A tyrosine on a loop, flanked in sequence by valine and alanine, is the landmark of the site we are looking at. It belongs to our target, the UPF0102 protein A2057_02565 from the Bacteroidota/Chlorobiota group.

Here is the target: MNTKQFGDEGEEIAVELLEEKGYKIIERNYRFGKGEIDIIAMDPETNFTVFIEVKSRKNLEFGDPVYAITKNKIKQIKRMAELYLYDKEIKEIDCRFDVITVLLRGKQKPIVEHYVNAFM

And here is our starting minibinder, 88 residues long: QLLTERDLETFIDAGSEDTPTEAARELKENGAAEELLALVEKLEPEDRKAFVGYQFLYAMALVQGDEEREERLKRAAREILRRAAEAQ

Predicted complex (target, then binder):
């Protein structure tokens, strides 16, 4: 399984988690310029537009900051979200940024965590 | 080989920071990193989930510059590893 297929598996798991929580998936792999947002969804409790970064990895690996999200990545996600909100005429106070981490463990059940408001 | 407090801290930092350090490279080369990965894999499910969560939240605290939260989260993650190492 190559890196692209591996990332797709983690994203599918994240989508399943969000749908189980009642989120409406609006976009996947939203691209503009050189940036990408993994998932854009709507939270059913608040009607917020939620921009979601999915961080997945196979097993725990030393020295790979797979779960860490860099300052540059946060800036990129924020710029992408700003353009999206403007285009869709959505207020910035009606949105948030979440992270879903996925640890794939071969044949074992993956460990999935959803961090609401992971960054601003 | 005996794991030190510094080994535990270096292991946690390496998974939470975006740039490898010389200490992180040394930990990998001397086998302590692999030993610590094995300890994490053998944790009880609740402890493993807590460790992964503390490490992620520590990484986010670093990015946001929240020094007090950094100290608490790193300490929590380190304590899980210390107890696992002592149980060996």
């Amino acid at each position: 399984m190559n890196t692209k297929q591996f990332g797709d598996e983690g994203e599918e798991i994240a989508v399943e988690l969000l749908e189980e929580k009642g989120y409406k998936i609006i976009e996947r792999n939203y691209r503009f310029g050189k940036g990408e947002i993994d998932i854009i969804a709507m939270d059913p409790e608040t009607n917020f537009t939620v921009f979601i970064e999915v961080k997945s990895r196979k097993n725990l690996e030393f020295g790979d900051p797979v779960y860490a999200i860099t300052k540059n990545k946060i800036k990129q996600i924020k710029r992408m979200a700003e353009l999206y909100l403007y285009d869709k005429e959505i207020k910035e106070i009606d949105c948030r940024f979440d992270v879903i981490t996925v640890l794939l463990r071969g044949k074992q059940k993956p460990i999935v965590e959803h961090y609401v408001n992971a960054f601003m | 080989q005996l794991l030190t407090e510094r080994d535990l801290e270096t292991f946690i930092d390496a998974g939470s920071e975006d740039t490898p350090t010389e200490a992180a490279r040394e930990l990998k080369e001397n086998g302590a990193a692999e030993e610590l990965l094995a300890l994490v894999e053998k944790l009880e499910p609740e402890d493993r989930k807590a460790f992964v969560g503390y490490q992620f939240l520590y990484a986010m605290a670093l990015v946001q510059g929240d020094e007090e939260r950094e100290e608490r989260l790193k300490r929590a993650a380190r304590e899980i590893l210390r107890r696992a190492a002592e149980a060996q």

All the structures and binding effects we discuss are computed predictions, and none is measured.

That tyrosine is the target's Tyr67. The binder's fourth helix lies against it and reaches the neighboring strands, while the first three helices gather around target Phe62. Each step alters the reference, meaning the best binder so far.

## Step 1: position 57

We begin in the fourth helix, swapping leucine 57 to alanine. The leucine rests against target Tyr115. The modelled interaction gets much stronger, and this variant becomes the reference.

Ala57 only grazes target Ala118, but the binder shifts. Its Ser16 gains a backbone-to-backbone hydrogen bond with target Lys71, and its Asp18 bonds to target Thr70 and the backbone of Asn72. Removing bulk probably lets the binder settle into a better position.

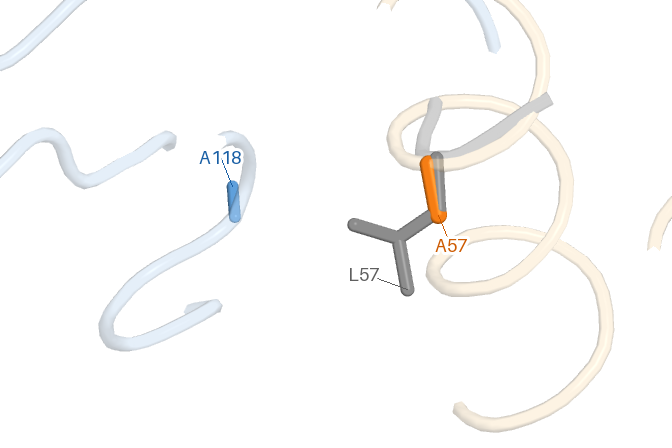
Leucine 57 to alanine near target Ala118, with the old binder overlaid on the new pose, the old side chain gray, the new one orange and target residues blue. Dashes in these pictures mark polar contacts in a single prediction; some don't hold up in repeat predictions, and the text doesn't count them.

## Step 2: position 62

Next we swap leucine 62 to tyrosine, where the fourth helix meets target Lys71. In silico, the variant underperforms badly. Tyr62 still touches the lysine, but binder Phe56 loses target Ala68 and binder Ala59 loses target Ile69. The ring may disturb how the helix sits.

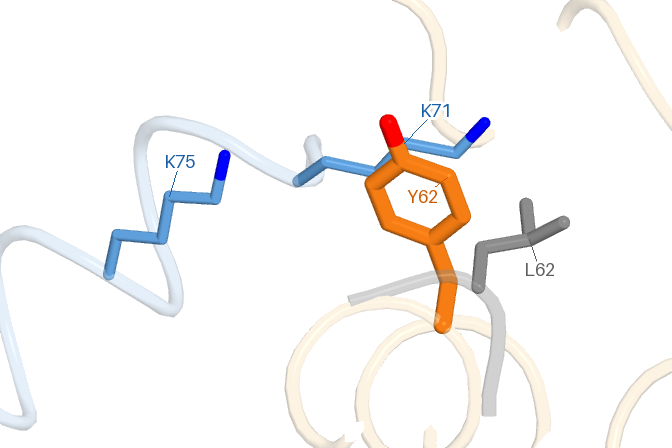
Leucine 62 to tyrosine, beside target Lys71 and Lys75.

## Step 3: positions 16 and 49

Now we pair serine 16 to alanine with lysine 49 to tyrosine. The serine, in the first helix, bonds through its backbone to target Lys71. The lysine, in the fourth, forms a salt bridge with target Glu113 and touches Tyr115.

The modelled interface deteriorates sharply. The binder moves, Tyr49 lands on target Leu103, Arg105 and Ile111, and Ala16 merely brushes target Ala68. Binder Asp18 loses its hydrogen bonds. Losing the polar link to Glu113 may contribute, though we cannot separate the swaps.

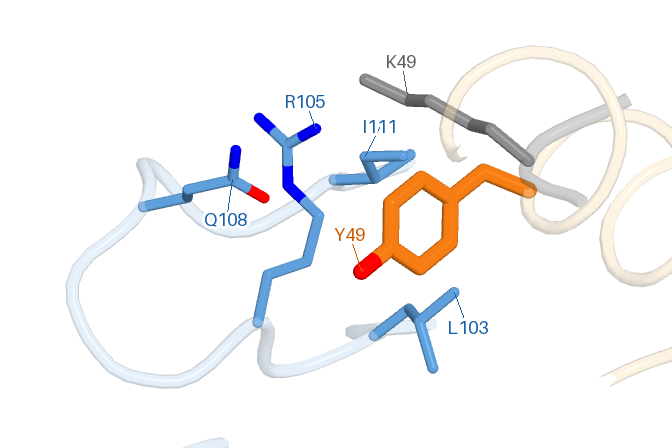
Lysine 49 to tyrosine near target Leu103, Arg105, Gln108 and Ile111, with the old binder overlaid on the new pose.

## Step 4: position 52

What about valine 52 to isoleucine? This fourth-helix valine lies against target Tyr67 and Tyr115. The modelled interaction is essentially unchanged, and we keep valine. Isoleucine touches the same rings, so its extra carbon appears to fit without adding much.

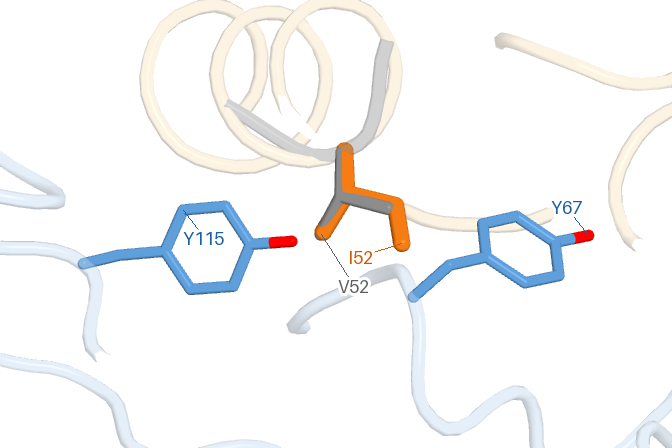
Valine 52 to isoleucine, with target Tyr67 and Tyr115.

## Step 5: position 62

We return to the contact with target Lys71 and swap leucine 62 to isoleucine. The variant underperforms by a wide margin in silico, with no reliable placement on the target. Isoleucine branches closer to the backbone, which may suit this helical position poorly.

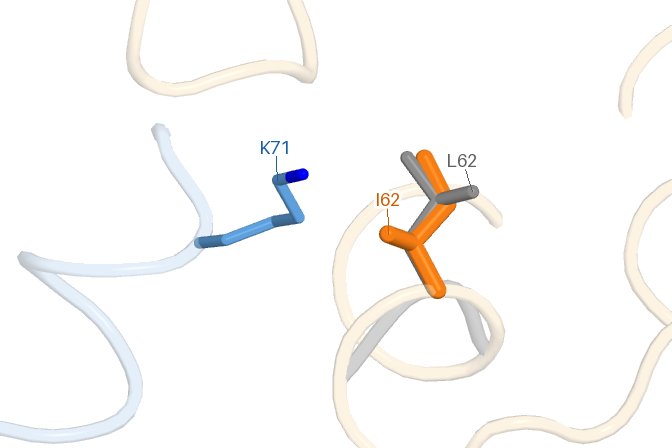
Leucine 62 to isoleucine near target Lys71, overlaid on the reference pose.

## Step 6: positions 18 and 53

Here aspartate 18 to asparagine accompanies glycine 53 to leucine. The aspartate, on a binder loop, hydrogen-bonds to target Thr70 and Asn72, while the fourth-helix glycine just reaches target Tyr115.

The modelled interaction gets far weaker, and the binding arrangement becomes uncertain. Losing the charge could weaken those bonds, or leucine could crowd the tyrosine, or both.

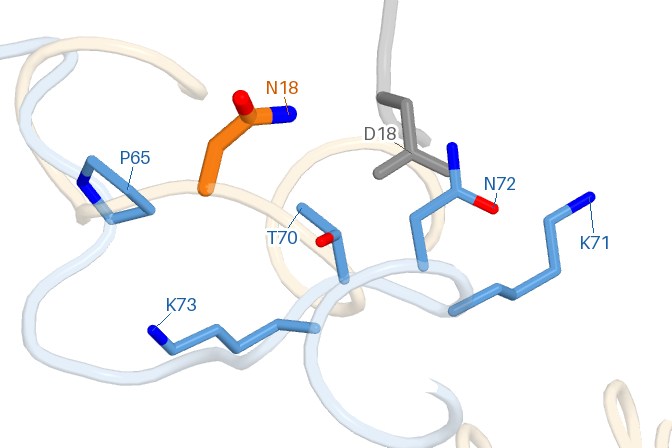
Aspartate 18 to asparagine near target Thr70, Lys71 and Asn72, overlaid on the reference pose.

## Step 7: position 55

In the fourth helix we swap glutamine 55 to leucine, replacing a side chain that leans on target Ala68. The modelled interface deteriorates severely, leaving no dependable contacts to inspect. Perhaps the polar amide matters, although the old contact does not show why.

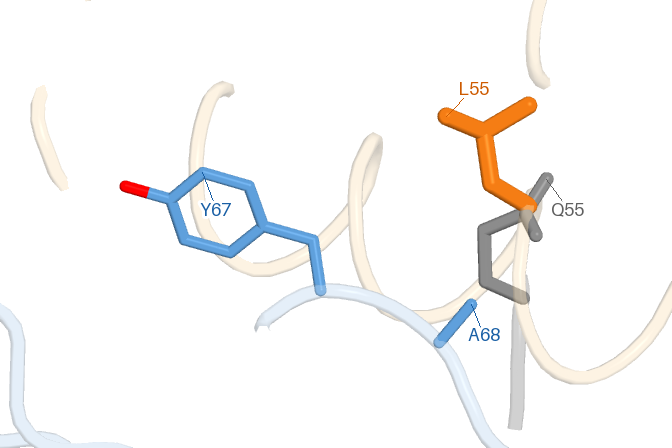
Glutamine 55 to leucine near target Tyr67 and Ala68, overlaid on the reference pose.

## Step 8: position 55

At the same spot beside target Ala68, we try glutamine 55 to phenylalanine. This too underperforms heavily in silico and yields no trustworthy complex. With both a branched chain and a ring faring poorly, the position seems unsuited to bulky hydrophobic groups.

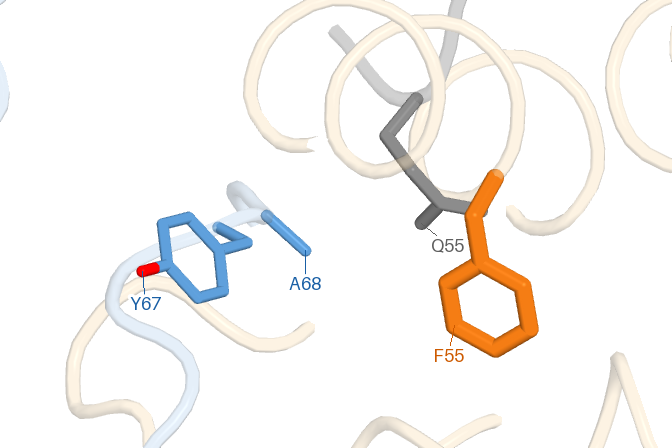
Glutamine 55 to phenylalanine near target Tyr67 and Ala68, overlaid on the reference pose.

## Step 9: positions 16 and 60

We combine serine 16 to threonine with methionine 60 to glutamate. The serine makes the backbone bond to target Lys71, and the fourth-helix methionine touches target Ile74, Lys78, Phe119 and Met120.

The pair outperforms the reference in silico, so both swaps carry forward. Glu60 forms a salt bridge with Lys78 while staying against Phe119 and Met120. Thr16 keeps the backbone bond, though binder Asp18 loses its bond to the backbone of target Asn72. Charge pairing is a plausible source of the gain, but neither swap is tested alone.

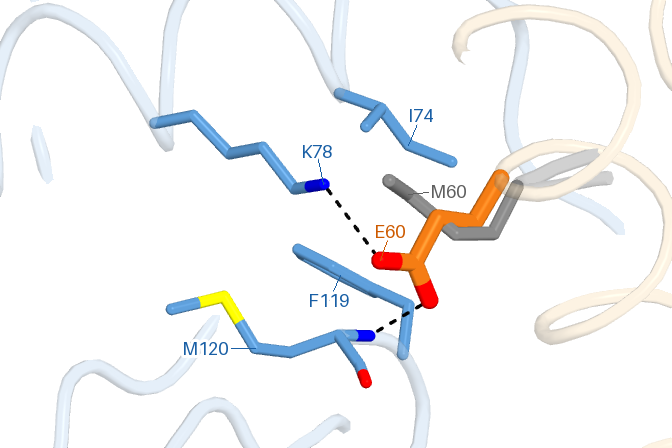
Methionine 60 to glutamate, among target Ile74, Lys78, Phe119 and Met120.

## Step 10: position 49

Now take lysine 49 to leucine. The lysine pairs with target Glu113 and lies along Tyr115. The modelled interaction gets much weaker.

Leucine still touches both, but the salt bridge is gone and the binder shifts. Its Phe11 and Phe51 leave target Tyr67, and its Leu37 leaves target Phe62. A polar contact here apparently helps align distant parts of the interface.

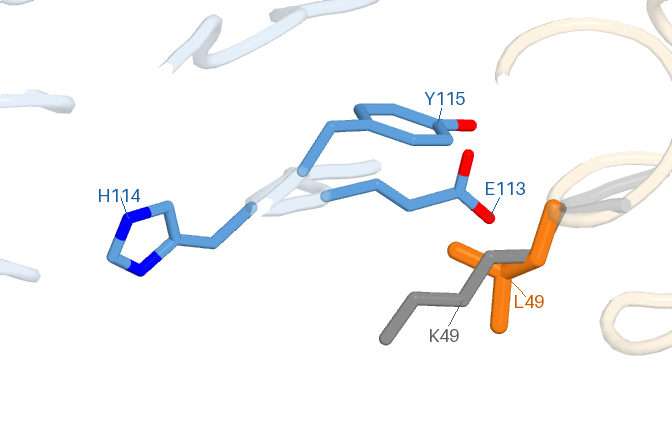
Lysine 49 to leucine, facing target Glu113, His114 and Tyr115.

## Step 11: positions 18 and 56

This step joins aspartate 18 to asparagine with phenylalanine 56 to methionine. The aspartate bonds to target Thr70 and Asn72. The phenylalanine reaches from the fourth helix into a target pocket that includes Tyr67, Ile69, Val99, Thr101 and Tyr115.

In silico the variant greatly underperforms, and it cannot be placed with confidence. Flexible methionine may fill the pocket less well, but the asparagine, shared with step 6, could equally be responsible.

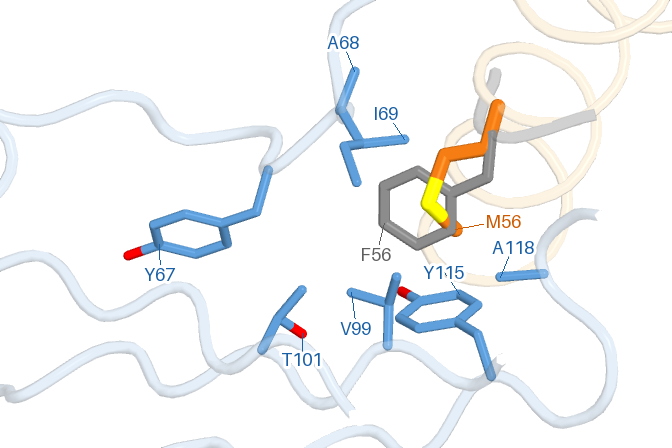
Phenylalanine 56 to methionine, among target Tyr67, Ile69, Val99, Thr101 and Tyr115.

## Step 12: positions 49 and 51

Within the fourth helix, we swap lysine 49 to methionine and phenylalanine 51 to isoleucine. The lysine bridges to target Glu113, and the phenylalanine meets target Tyr67. The modelled interface deteriorates steeply, and no convincing pose emerges. Either the missing charge or the missing ring might account for it.

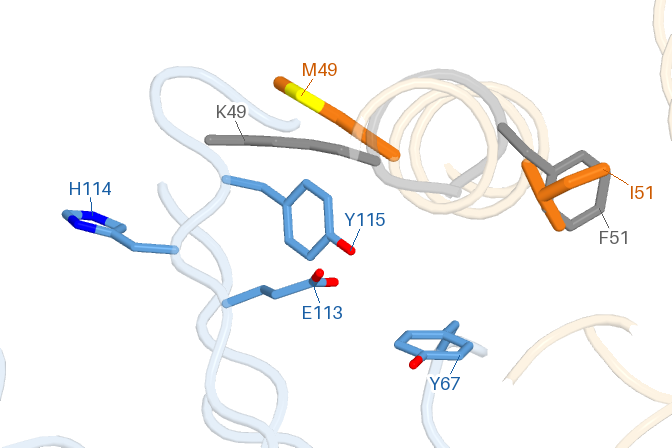
Lysine 49 to methionine and phenylalanine 51 to isoleucine, with target Tyr67, Glu113, His114 and Tyr115.

## Step 13: position 49

Consider lysine 49 to glutamine, again opposite target Glu113 and Tyr115. The modelled interaction holds about level, and the reference retains lysine.

Glutamine touches both residues and hydrogen-bonds to Glu113, which also gains a salt bridge from binder Arg48. Binder Gln55 slips off target Tyr67. The new polar contacts seem to compensate for the lysine.

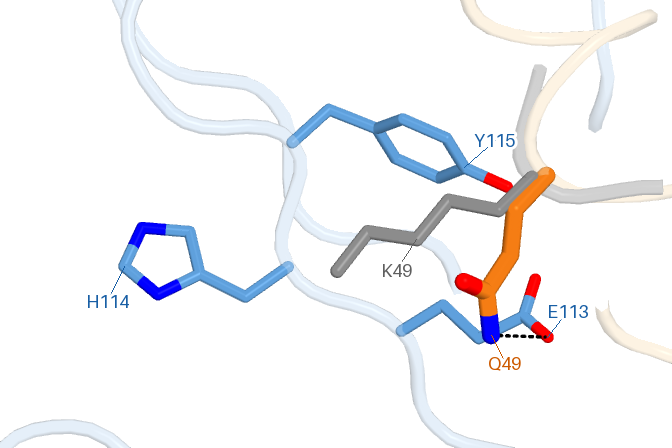
Lysine 49 to glutamine, facing target Glu113, His114 and Tyr115.

## Step 14: positions 18 and 45

Next come aspartate 18 to proline and proline 45 to glycine. The aspartate bonds to target Thr70 and Asn72, whereas Pro45, in the fourth helix, has no lasting target contact. We get a far weaker modelled interaction.

Neither new residue steadily engages the target. Binder Arg48 bridges to target Glu113, but binder Thr16 and Glu17 lose their backbone bond and salt bridge to target Lys71. Proline cannot reproduce aspartate's bonds and may reshape the loop, while glycine may loosen the helix.

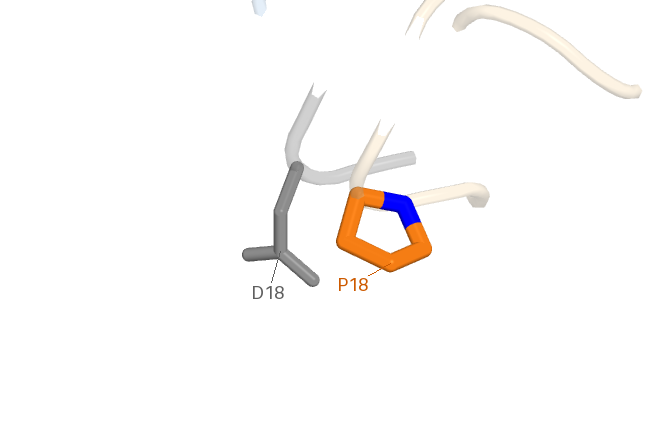
Aspartate 18 to proline, with the old binder overlaid on the new pose and no target residue near enough to draw.

## Step 15: position 56

We swap phenylalanine 56 to lysine, in the pocket lined by target Tyr67, Val99 and Tyr115. The modelled interface deteriorates drastically, with no credible bound arrangement. Burying a charge in this largely hydrophobic pocket is probably costly, as is losing the ring.

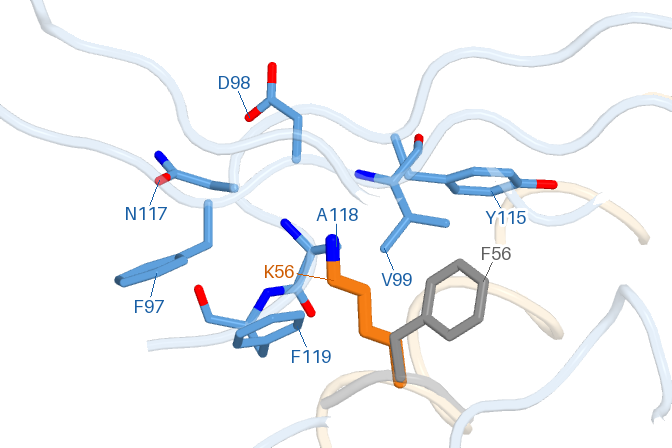
Phenylalanine 56 to lysine near target Val99, Tyr115, Ala118 and Phe119, overlaid on the reference pose.

## Step 16: positions 49 and 51

Here we pair lysine 49 to glycine with phenylalanine 51 to tyrosine, changing the partners of target Glu113 and Tyr67. The variant underperforms markedly in silico.

Gly49 scarcely reaches target Tyr115, Tyr51 finds no stable partner, and binder Phe11 and Gln55 lose Tyr67. Binder Arg48 picks up Glu113, which is evidently not enough. Either swap could be loosening the packing.

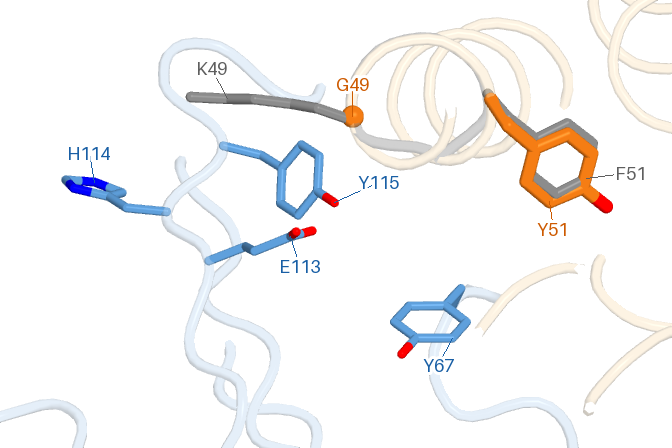
Lysine 49 to glycine and phenylalanine 51 to tyrosine, with target Tyr67, Glu113, His114 and Tyr115.

## Step 17: position 37

In the third helix, we swap leucine 37 to isoleucine. The leucine nestles against target Phe62 and Tyr67. The modelled interaction becomes much weaker, and the binder's position is unresolved. As at position 62, branching near the backbone may spoil the fit, though we have no new contacts to confirm it.

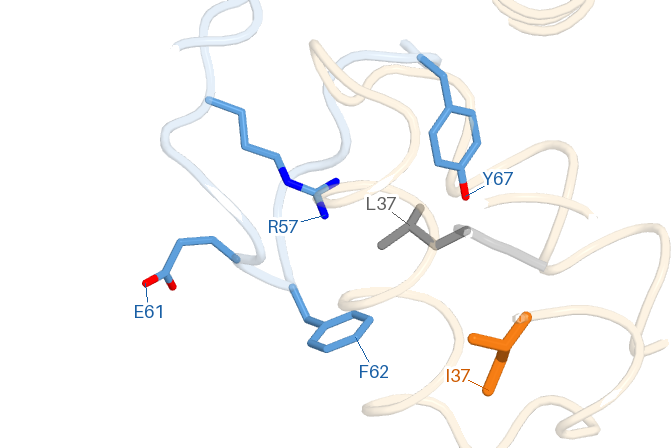
Leucine 37 to isoleucine near target Arg57, Glu61, Phe62 and Tyr67, overlaid on the reference pose.

## What this target wants

Our best design comes from step 9 and far outperforms the start in silico. It carries leucine 57 to alanine, serine 16 to threonine and methionine 60 to glutamate.

Here is its sequence: QLLTERDLETFIDAGTEDTPTEAARELKENGAAEELLALVEKLEPEDRKAFVGYQFAYAEALVQGDEEREERLKRAAREILRRAAEAQ

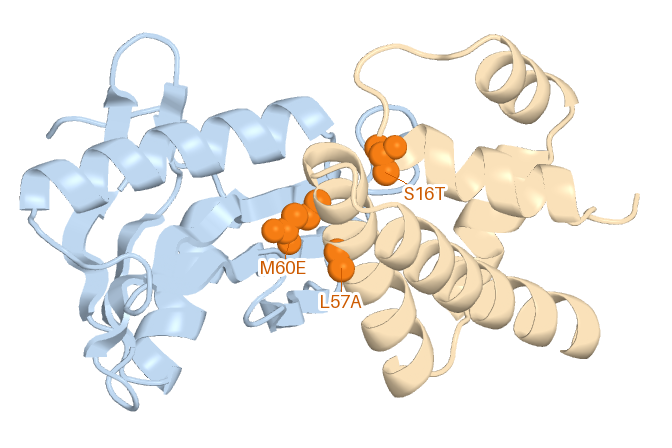
The final complex, with the target pale blue, the binder pale orange and side chains that differ from the start as orange spheres.

The predictions favor a hydrophobic center, with binder Phe56 in the pocket and Phe11, Leu37, Phe51 and either valine or isoleucine at 52 around target Tyr67. Beside it, they favor a small residue at 57 and glutamine at 55.

Around that center, they favor polar partners: lysine or glutamine at binder position 49 for target Glu113, aspartate at 18 for target Thr70 and Asn72, and glutamate at 60 for target Lys78, together with threonine at 16, whose backbone bonds to target Lys71. The evidence for positions 16, 18, 51 and 60 comes only from paired swaps, and that for Phe11 only from contacts.

They argue against a positive charge at 56, hydrophobic replacements at 49 or 55, and tyrosine at 62. At 37 and 62, even isoleucine is predicted to be a poor substitute for leucine.